# Nanobody substitutions against a glutaredoxin family protein

The target is a glutaredoxin family protein.

Target sequence: MSEPTSTDGGEGGHDDGAAADATTVPVTLYTREDCSLCVVARETIESAAADLDAVAVDLDEVDVDTDPELAEEYGERVPYVLVDGNPAFKYEVDERDLRLKLLAAT

Starting nanobody sequence: ELQLVESGGGLVQAGGSLTVSCAASGRTSNIRAMGWSRQAPGKERELVAVIIWDGSTYYADTVKGRFTISRDNAKNTLYLQMNSLKPEDTAMYYCAAVAGGGSARTYWGQGTQVTVSG

Structure prediction before any mutation:
């Protein structure tokens, strides 16, 4: 039931040791509930990241309906995806293109 | 506008080697990463190898140890050296580049055919 896998390796937040070659890439997904395209986008982001040893994705899902300003700015533009702070996709995410963009980010 | 043109594809016997090339022209100063994808008949496109701006490389598990990606920055040319080729490596090979700046735009070439006969 419980998994022994610790992807963070019990790190105390100090361990940038010899085995860590992966670069963390921040990805923001603007999303909302009851949005089928948003579900597909999130799944695509997770799938693209799963096979990349060189990249660790830090996914920040932002529900636009939790903030009136986000709802006004992004509410008709979800799913909206930023890679390393830069606009990358709107509505549909191409997994192979995303993998390239993740690798291109430092 | 960035343009990518692949070349070097052809017919090769299983176990053989082949190098494909991709010449980049136009706005090449802002390339953050270049790579190769391939699409076999009836299959989805697969990302094969990537080289990023700092020289780091990524390879799909299906080609690790057999393929080598490299880049000649002076010629703006990307290479894929393919060794120990197998019939399942038969595919159209596409060059890709990701430009930096305010947009993460990806450019694709037209492809070059590699056919591995056994």
């Amino acid at each position: 039931m419980s998994e022994p896998t610790s992807t963070d390796g019990g790190e105390g937040g100090h361990d940038d040791g010899a085995a860590a070659d992966a670069t963390t890439v921040p990805v923001t997904l603007y999303t909302r509930e009851d949005c089928s395209l948003c579900v597909v986008a999130r799944e695509t982001i997770e799938s693209a990241a799963a096979d990349l040893d060189a990249v660790a994705v830090d996914l920040d899902e932002v529900d636009v309906d939790t903030d009136p300003e986000l709802a006004e700015e992004y509410g008709e533009r979800v799913p909206y995806v930023l890679v390393d702070g830069n606009p990358a996709f709107k509505y549909e995410v191409d997994e192979r293109d995303l993998r390239l963009k993740l690798l291109a980010a430092t | 506008e960035l343009q990518l043109v692949e070349s070097g594809g052809g017919l090769v016997q299983a176990g053989g080697s082949l190098t494909v090339s991709c010449a980049a022209s136009g706005r090449t100063s802002n390339i953050r990463a270049m790579g190769w994808s391939r699409q076999a008949p009836g299959k989805e496109r697969e990302l094969v190898a990537v080289i990023i701006w700092d020289g780091s490389t990524y390879y799909a598990d299906t080609v690790k140890g057999r393929f080598t990606i490299s880049r000649d920055n002076a010629k703006n040319t990307l290479y894929l050296q393919m060794n120990s080729l197998k019939p399942e490596d038969t595919a159209m090979y596409y060059c890709a580049a990701v430009a930096g700046g305010g947009s993460a735009r990806t450019y694709w070439g037209q492809g070059t055919q590699v056919t591995v006969s056994g």

All structures and changes in binding described here are computed predictions, and none has been checked by measurement.

## The CDR loops around the target's C-terminal end

Trial 1. Binder Gly100 (numbered sequentially along the chain) lies in CDR3 and has no steady contact with the target. What does G100L do?

Result: Predicted affinity is much higher, and this variant becomes the running best. The leucine grazes target Asn86, Ala104 and Ala105. Binder Val98 now meets target Lys101, while binder Ala104 gains a backbone hydrogen bond with target Pro87 and rests against Ala88. Binder Arg32 and Thr106 lose hydrogen bonds to target Ala104 and Lys101, respectively. Replacing flexible glycine probably helps settle the loop against the target's strand.

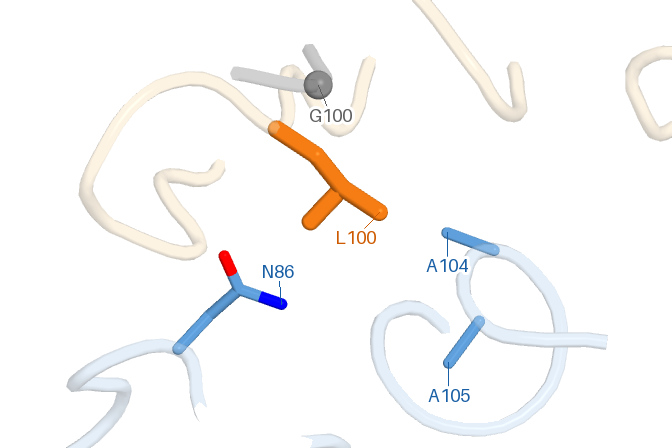
G100L beside target Asn86, Ala104 and Ala105, with the old side chain gray, the new one orange and target residues blue. Throughout, dashed lines are the polar contacts of just the one model drawn; only those that persist from model to model count as bonds in the text.

Trial 2. Binder Arg105, in CDR3, only brushes target Lys101. How does R105S fare?

Result: The substitution is predicted to be tolerated, and the running best is unchanged. Serine makes the same light contact, suggesting that arginine's length and charge add little.

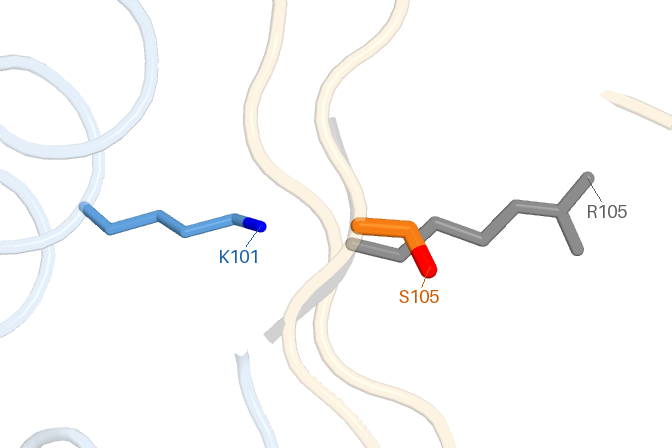
R105S beside target Lys101.

Trial 3. In CDR2, binder Trp53 hydrogen-bonds to the backbone of target Thr106. What follows from W53K?

Result: Predicted affinity is about the same, so tryptophan stays. Lysine finds no lasting contact, which implies that this bond to the target's last residue contributes little.

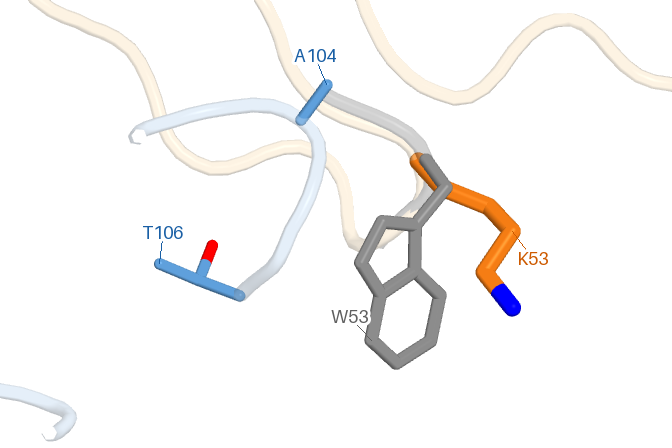
W53K with target Ala104 and Thr106.

Trial 4. Binder Val98, in CDR3, sits against Leu100, Lys101 and Ala104 of a target helix. What is the effect of V98Q?

Result: The substitution is predicted to be severely damaging and is dropped. No reliable pose emerges, so its contacts are unknown. A longer, polar side chain plausibly fits poorly where compact valine meets nonpolar parts of the helix.

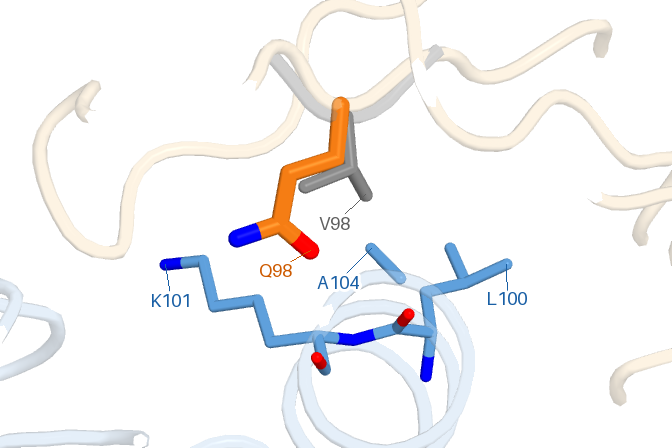
V98Q laid onto the earlier design's pose, with target Leu100, Lys101 and Ala104.

Trial 5. Binder Leu100 lightly touches target Asn86, Ala104 and Ala105. How does L100Q compare with the running best?

Result: Predicted affinity is lower, and leucine is kept. Glutamine grazes only target Asn86. Binder Ala104 loses target Ala88, although binder Thr106 regains its hydrogen bond to target Lys101. A polar side chain may support the loop's fit less well than leucine.

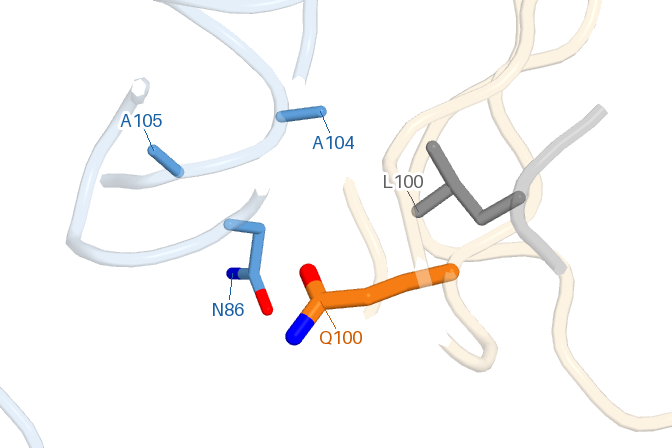
L100Q near target Asn86, Ala104 and Ala105.

Trial 6. Binder Arg32, in CDR1, leans on target Ala104. What happens with R32Y?

Result: The variant is expected to be a much weaker binder and is set aside. It cannot be placed on the target with confidence. A rigid ring may not fit where flexible arginine does, but there are no contacts to confirm this.

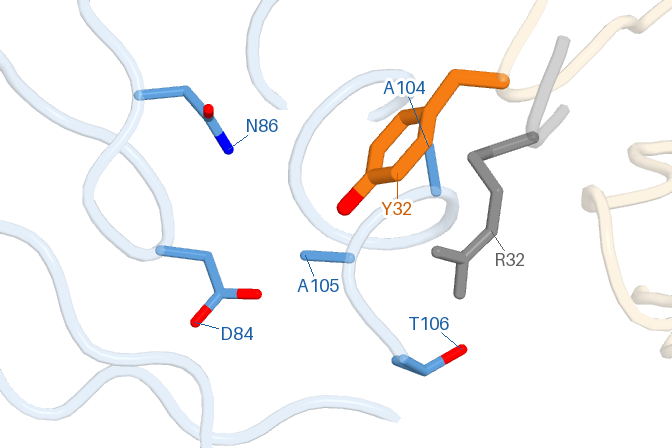
R32Y with target Asp84, Asn86, Ala104, Ala105 and Thr106.

Trial 7. L100S puts a small, polar residue in place of the binder leucine that skims target Asn86, Ala104 and Ala105. How does it fare?

Result: The predicted effect is strongly negative, so leucine remains. Serine has no steady target contact, although binder Arg32 and Thr106 recover their starting hydrogen bonds. With glycine and serine far behind leucine, and glutamine less so, both size and nonpolar character seem to matter.

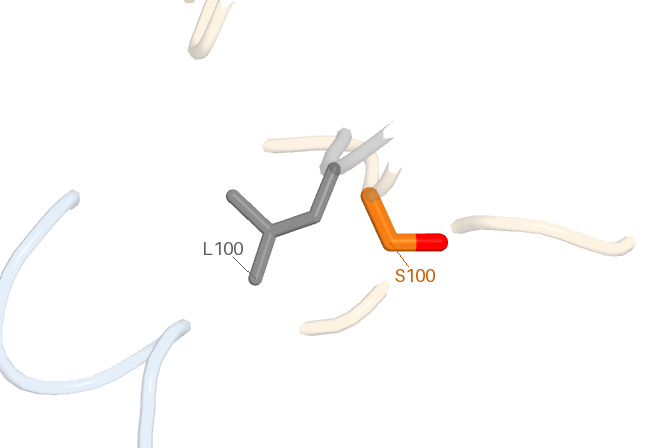
L100S, with the old binder laid onto the new pose.

## CDR3 and CDR1 along the target's strand and helix

Trial 8. Binder Gly102, in CDR3, makes glancing contact with the target's strand at Asn86 and Pro87. What does G102T do?

Result: This variant is expected to be a weaker binder, and glycine stays. Threonine grazes only target Pro87, and binder Ala104 comes away from target Ala88. A branched side chain may hinder a bend that glycine allows.

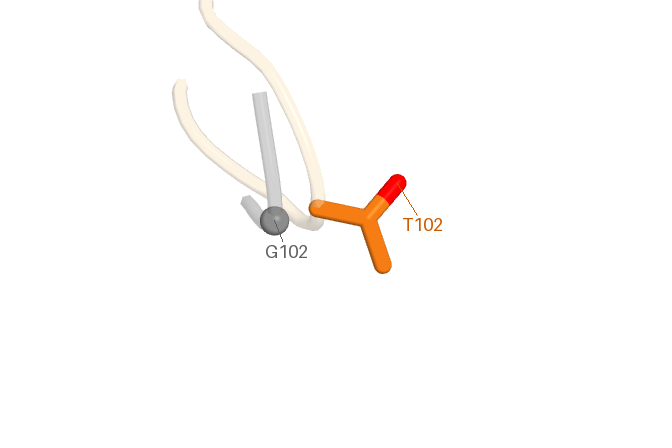
G102T in close-up.

Trial 9. At the base of CDR3, binder Ala96 just reaches target Leu100. What comes of A96L?

Result: The predicted effect is roughly neutral, and the substitution is not carried forward. The new leucine presses against target Leu100, and binder Arg32 gains a hydrogen bond to the backbone of target Ala104. However, binder Leu47 and Trp108 lose target Leu100, and binder Thr106 no longer packs against target Asp97. The extra bulk appears to trade some contacts for others.

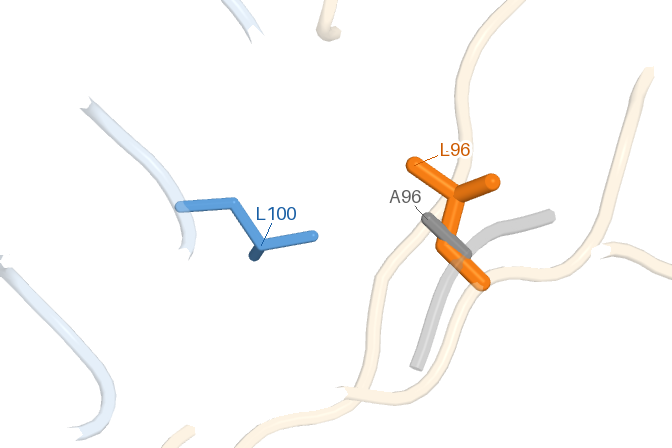
A96L beside target Leu100.

Trial 10. R105G removes the binder's CDR3 side chain at a position that lightly touches target Lys101. What is the outcome?

Result: Predicted affinity is much lower, and the running best stands. The variant has no dependable pose. Since serine is tolerated here, the likely cause is glycine's backbone freedom loosening CDR3, rather than the loss of charge.

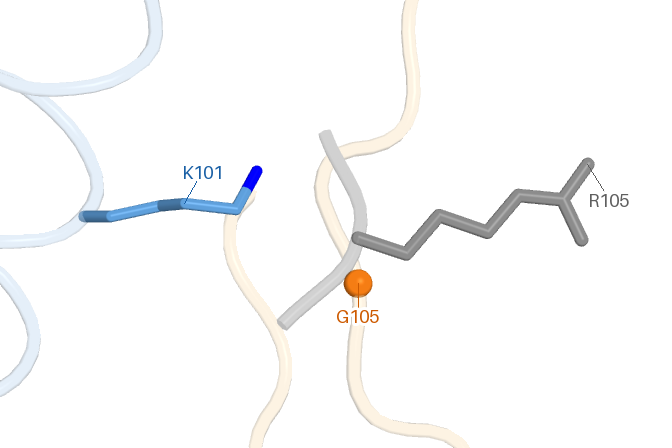
R105G beside target Lys101.

Trial 11. Binder Ser103, in CDR3, rests on target Pro87. How does S103T compare?

Result: Predicted affinity is essentially unchanged, so serine is retained. Threonine only brushes target Asn86 and Pro87, while binder Leu100 settles onto target Ala104 and Ala105. These shifts may offset each other.

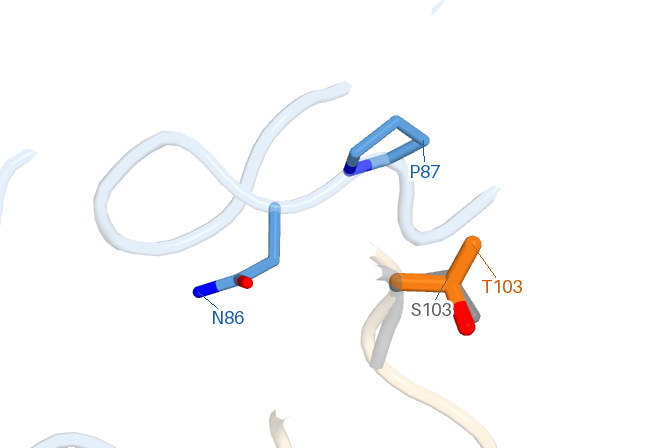
S103T with target Asn86 and Pro87.

Trial 12. In CDR1, binder Ala33 lies against target Ala104. What does adding a hydroxyl through A33S do?

Result: The substitution is predicted to be highly damaging and is not kept. Serine still lies against target Ala104, so the contacts do not explain the loss. One possibility is the cost of burying a hydroxyl without a hydrogen-bond partner.

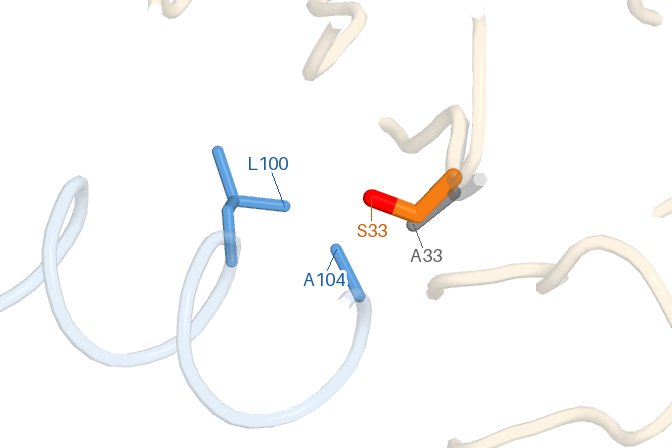
A33S with target Leu100 and Ala104.

Trial 13. V98R places a long, positive side chain where the binder's valine meets target Leu100, Lys101 and Ala104. What follows?

Result: A far weaker binder is expected, and valine stays. The bound arrangement is uncertain. As with glutamine, length and polarity probably suit this patch poorly, and target Lys101 may also repel arginine.

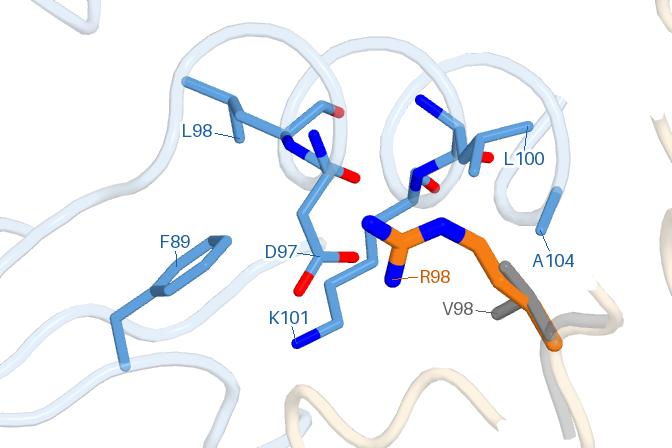
V98R laid onto the earlier design's pose, with target residues including Asp97, Leu100, Lys101 and Ala104.

## Binder position 104, between strand and helix

Trial 14. Binder Ala104, in CDR3, touches target Ala88 and Lys101, and its backbone hydrogen-bonds to target Pro87 and Lys101. What is the effect of A104L?

Result: The substitution is predicted to be advantageous and joins G100L in the running best. Leucine keeps those contacts and also reaches target Val83 and Asn86. Binder Leu100 now packs against target Asn86, while binder Arg32 loses target Ala104 and binder Asp61 nears the like-charged target Asp53. Filling more space between strand and helix probably outweighs these costs.

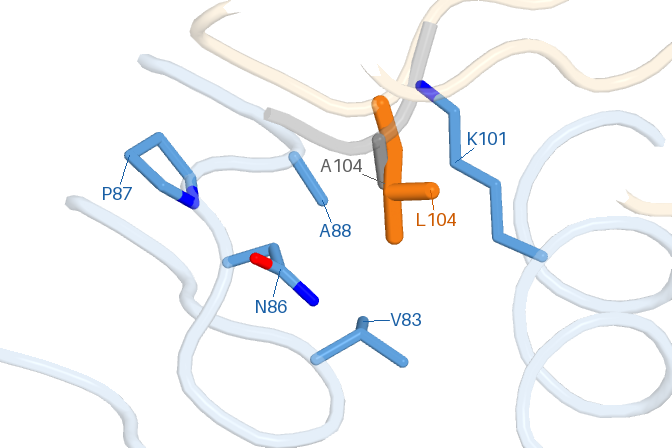
A104L among target Val83, Asn86, Pro87, Ala88 and Lys101.

Trial 15. Binder Leu104 contacts target Val83, Asn86, Ala88 and Lys101, with backbone hydrogen bonds to Pro87 and Lys101. How does L104D fare?

Result: Predicted affinity is far lower, so leucine remains. Aspartate keeps only the contact with target Asn86 and the bond to Lys101. Binder Leu100 and Ser103 lose their packing against the strand, though binder Arg32, Leu47 and Val50 gain helix contacts and binder Asp61 leaves target Asp53. A charge beside nonpolar target Val83 and Ala88 is probably costly, because it must shed water.

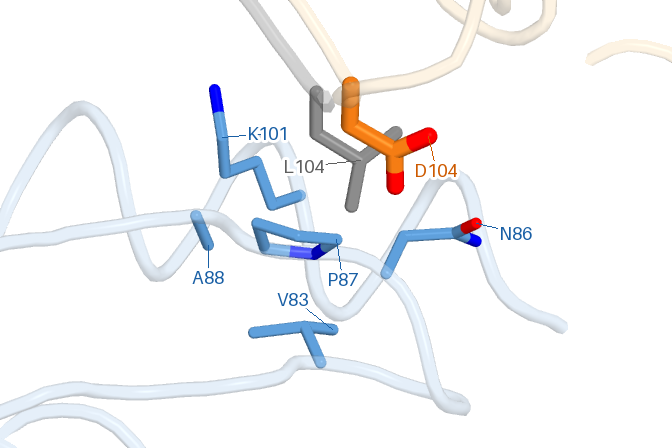
L104D with target Val83, Asn86, Pro87, Ala88 and Lys101.

Trial 16. L104S puts a small, uncharged polar residue where the binder's leucine spans target Val83, Asn86, Ala88 and Lys101. What happens?

Result: The predicted effect is negative, and leucine is kept. Serine preserves the backbone hydrogen bonds and the contacts with target Ala88 and Lys101, and binder Thr106 gains a bond to that lysine. Like alanine, however, serine falls short of target Val83 and Asn86, suggesting that nonpolar reach is leucine's advantage.

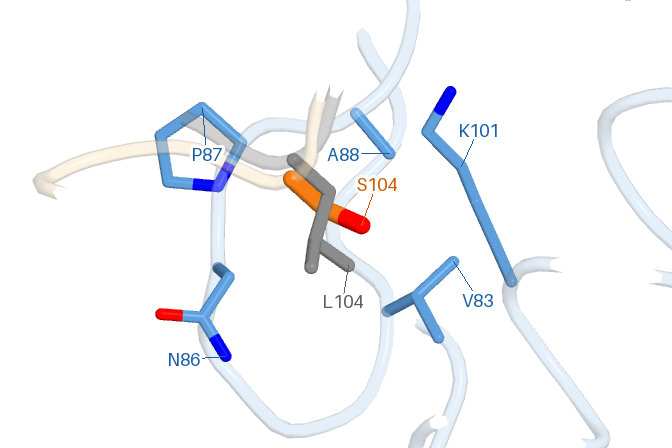
L104S with target Val83, Asn86, Pro87, Ala88 and Lys101.

## The whole interface

The best design overall carries G100L and A104L. Its predicted affinity is much higher than that of the start, and its interface is modelled with confidence.

Final sequence: ELQLVESGGGLVQAGGSLTVSCAASGRTSNIRAMGWSRQAPGKERELVAVIIWDGSTYYADTVKGRFTISRDNAKNTLYLQMNSLKPEDTAMYYCAAVALGGSLRTYWGQGTQVTVSG

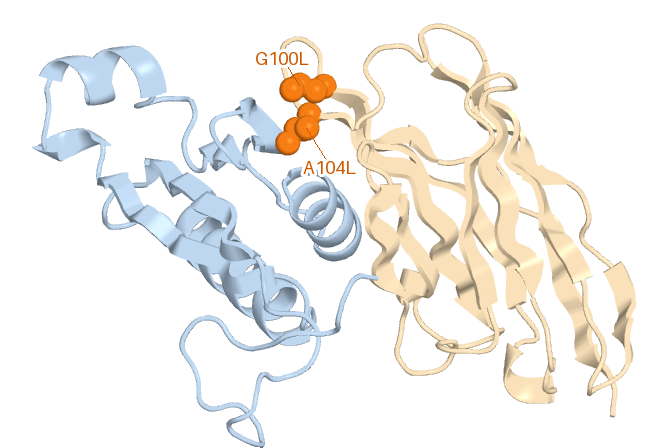
The final complex, with the target pale blue, the binder pale orange and side chains that differ from the start as orange spheres.

Against this target, the predictions favor nonpolar cover for the helix bearing Leu100, Leu103 and Ala104. Binder Ala33, Leu47, Val50, Ile52, Tyr58, Val98 and Trp108 supply it. Alongside, binder Glu44 forms a salt bridge with target Arg96, and binder Thr106 hydrogen-bonds to target Asp97.

On the binder, they favor compact nonpolar residues at 33 and 98, and leucines at 100 and 104 facing the target's strand, with the backbone of 104 bonded to target Pro87 and Lys101. Binder positions 53, 96, 103 and 105 each show some latitude. The changes to avoid are polar or charged side chains at 33, 98, 100 and 104, tyrosine at 32, threonine at 102 and glycine at 105.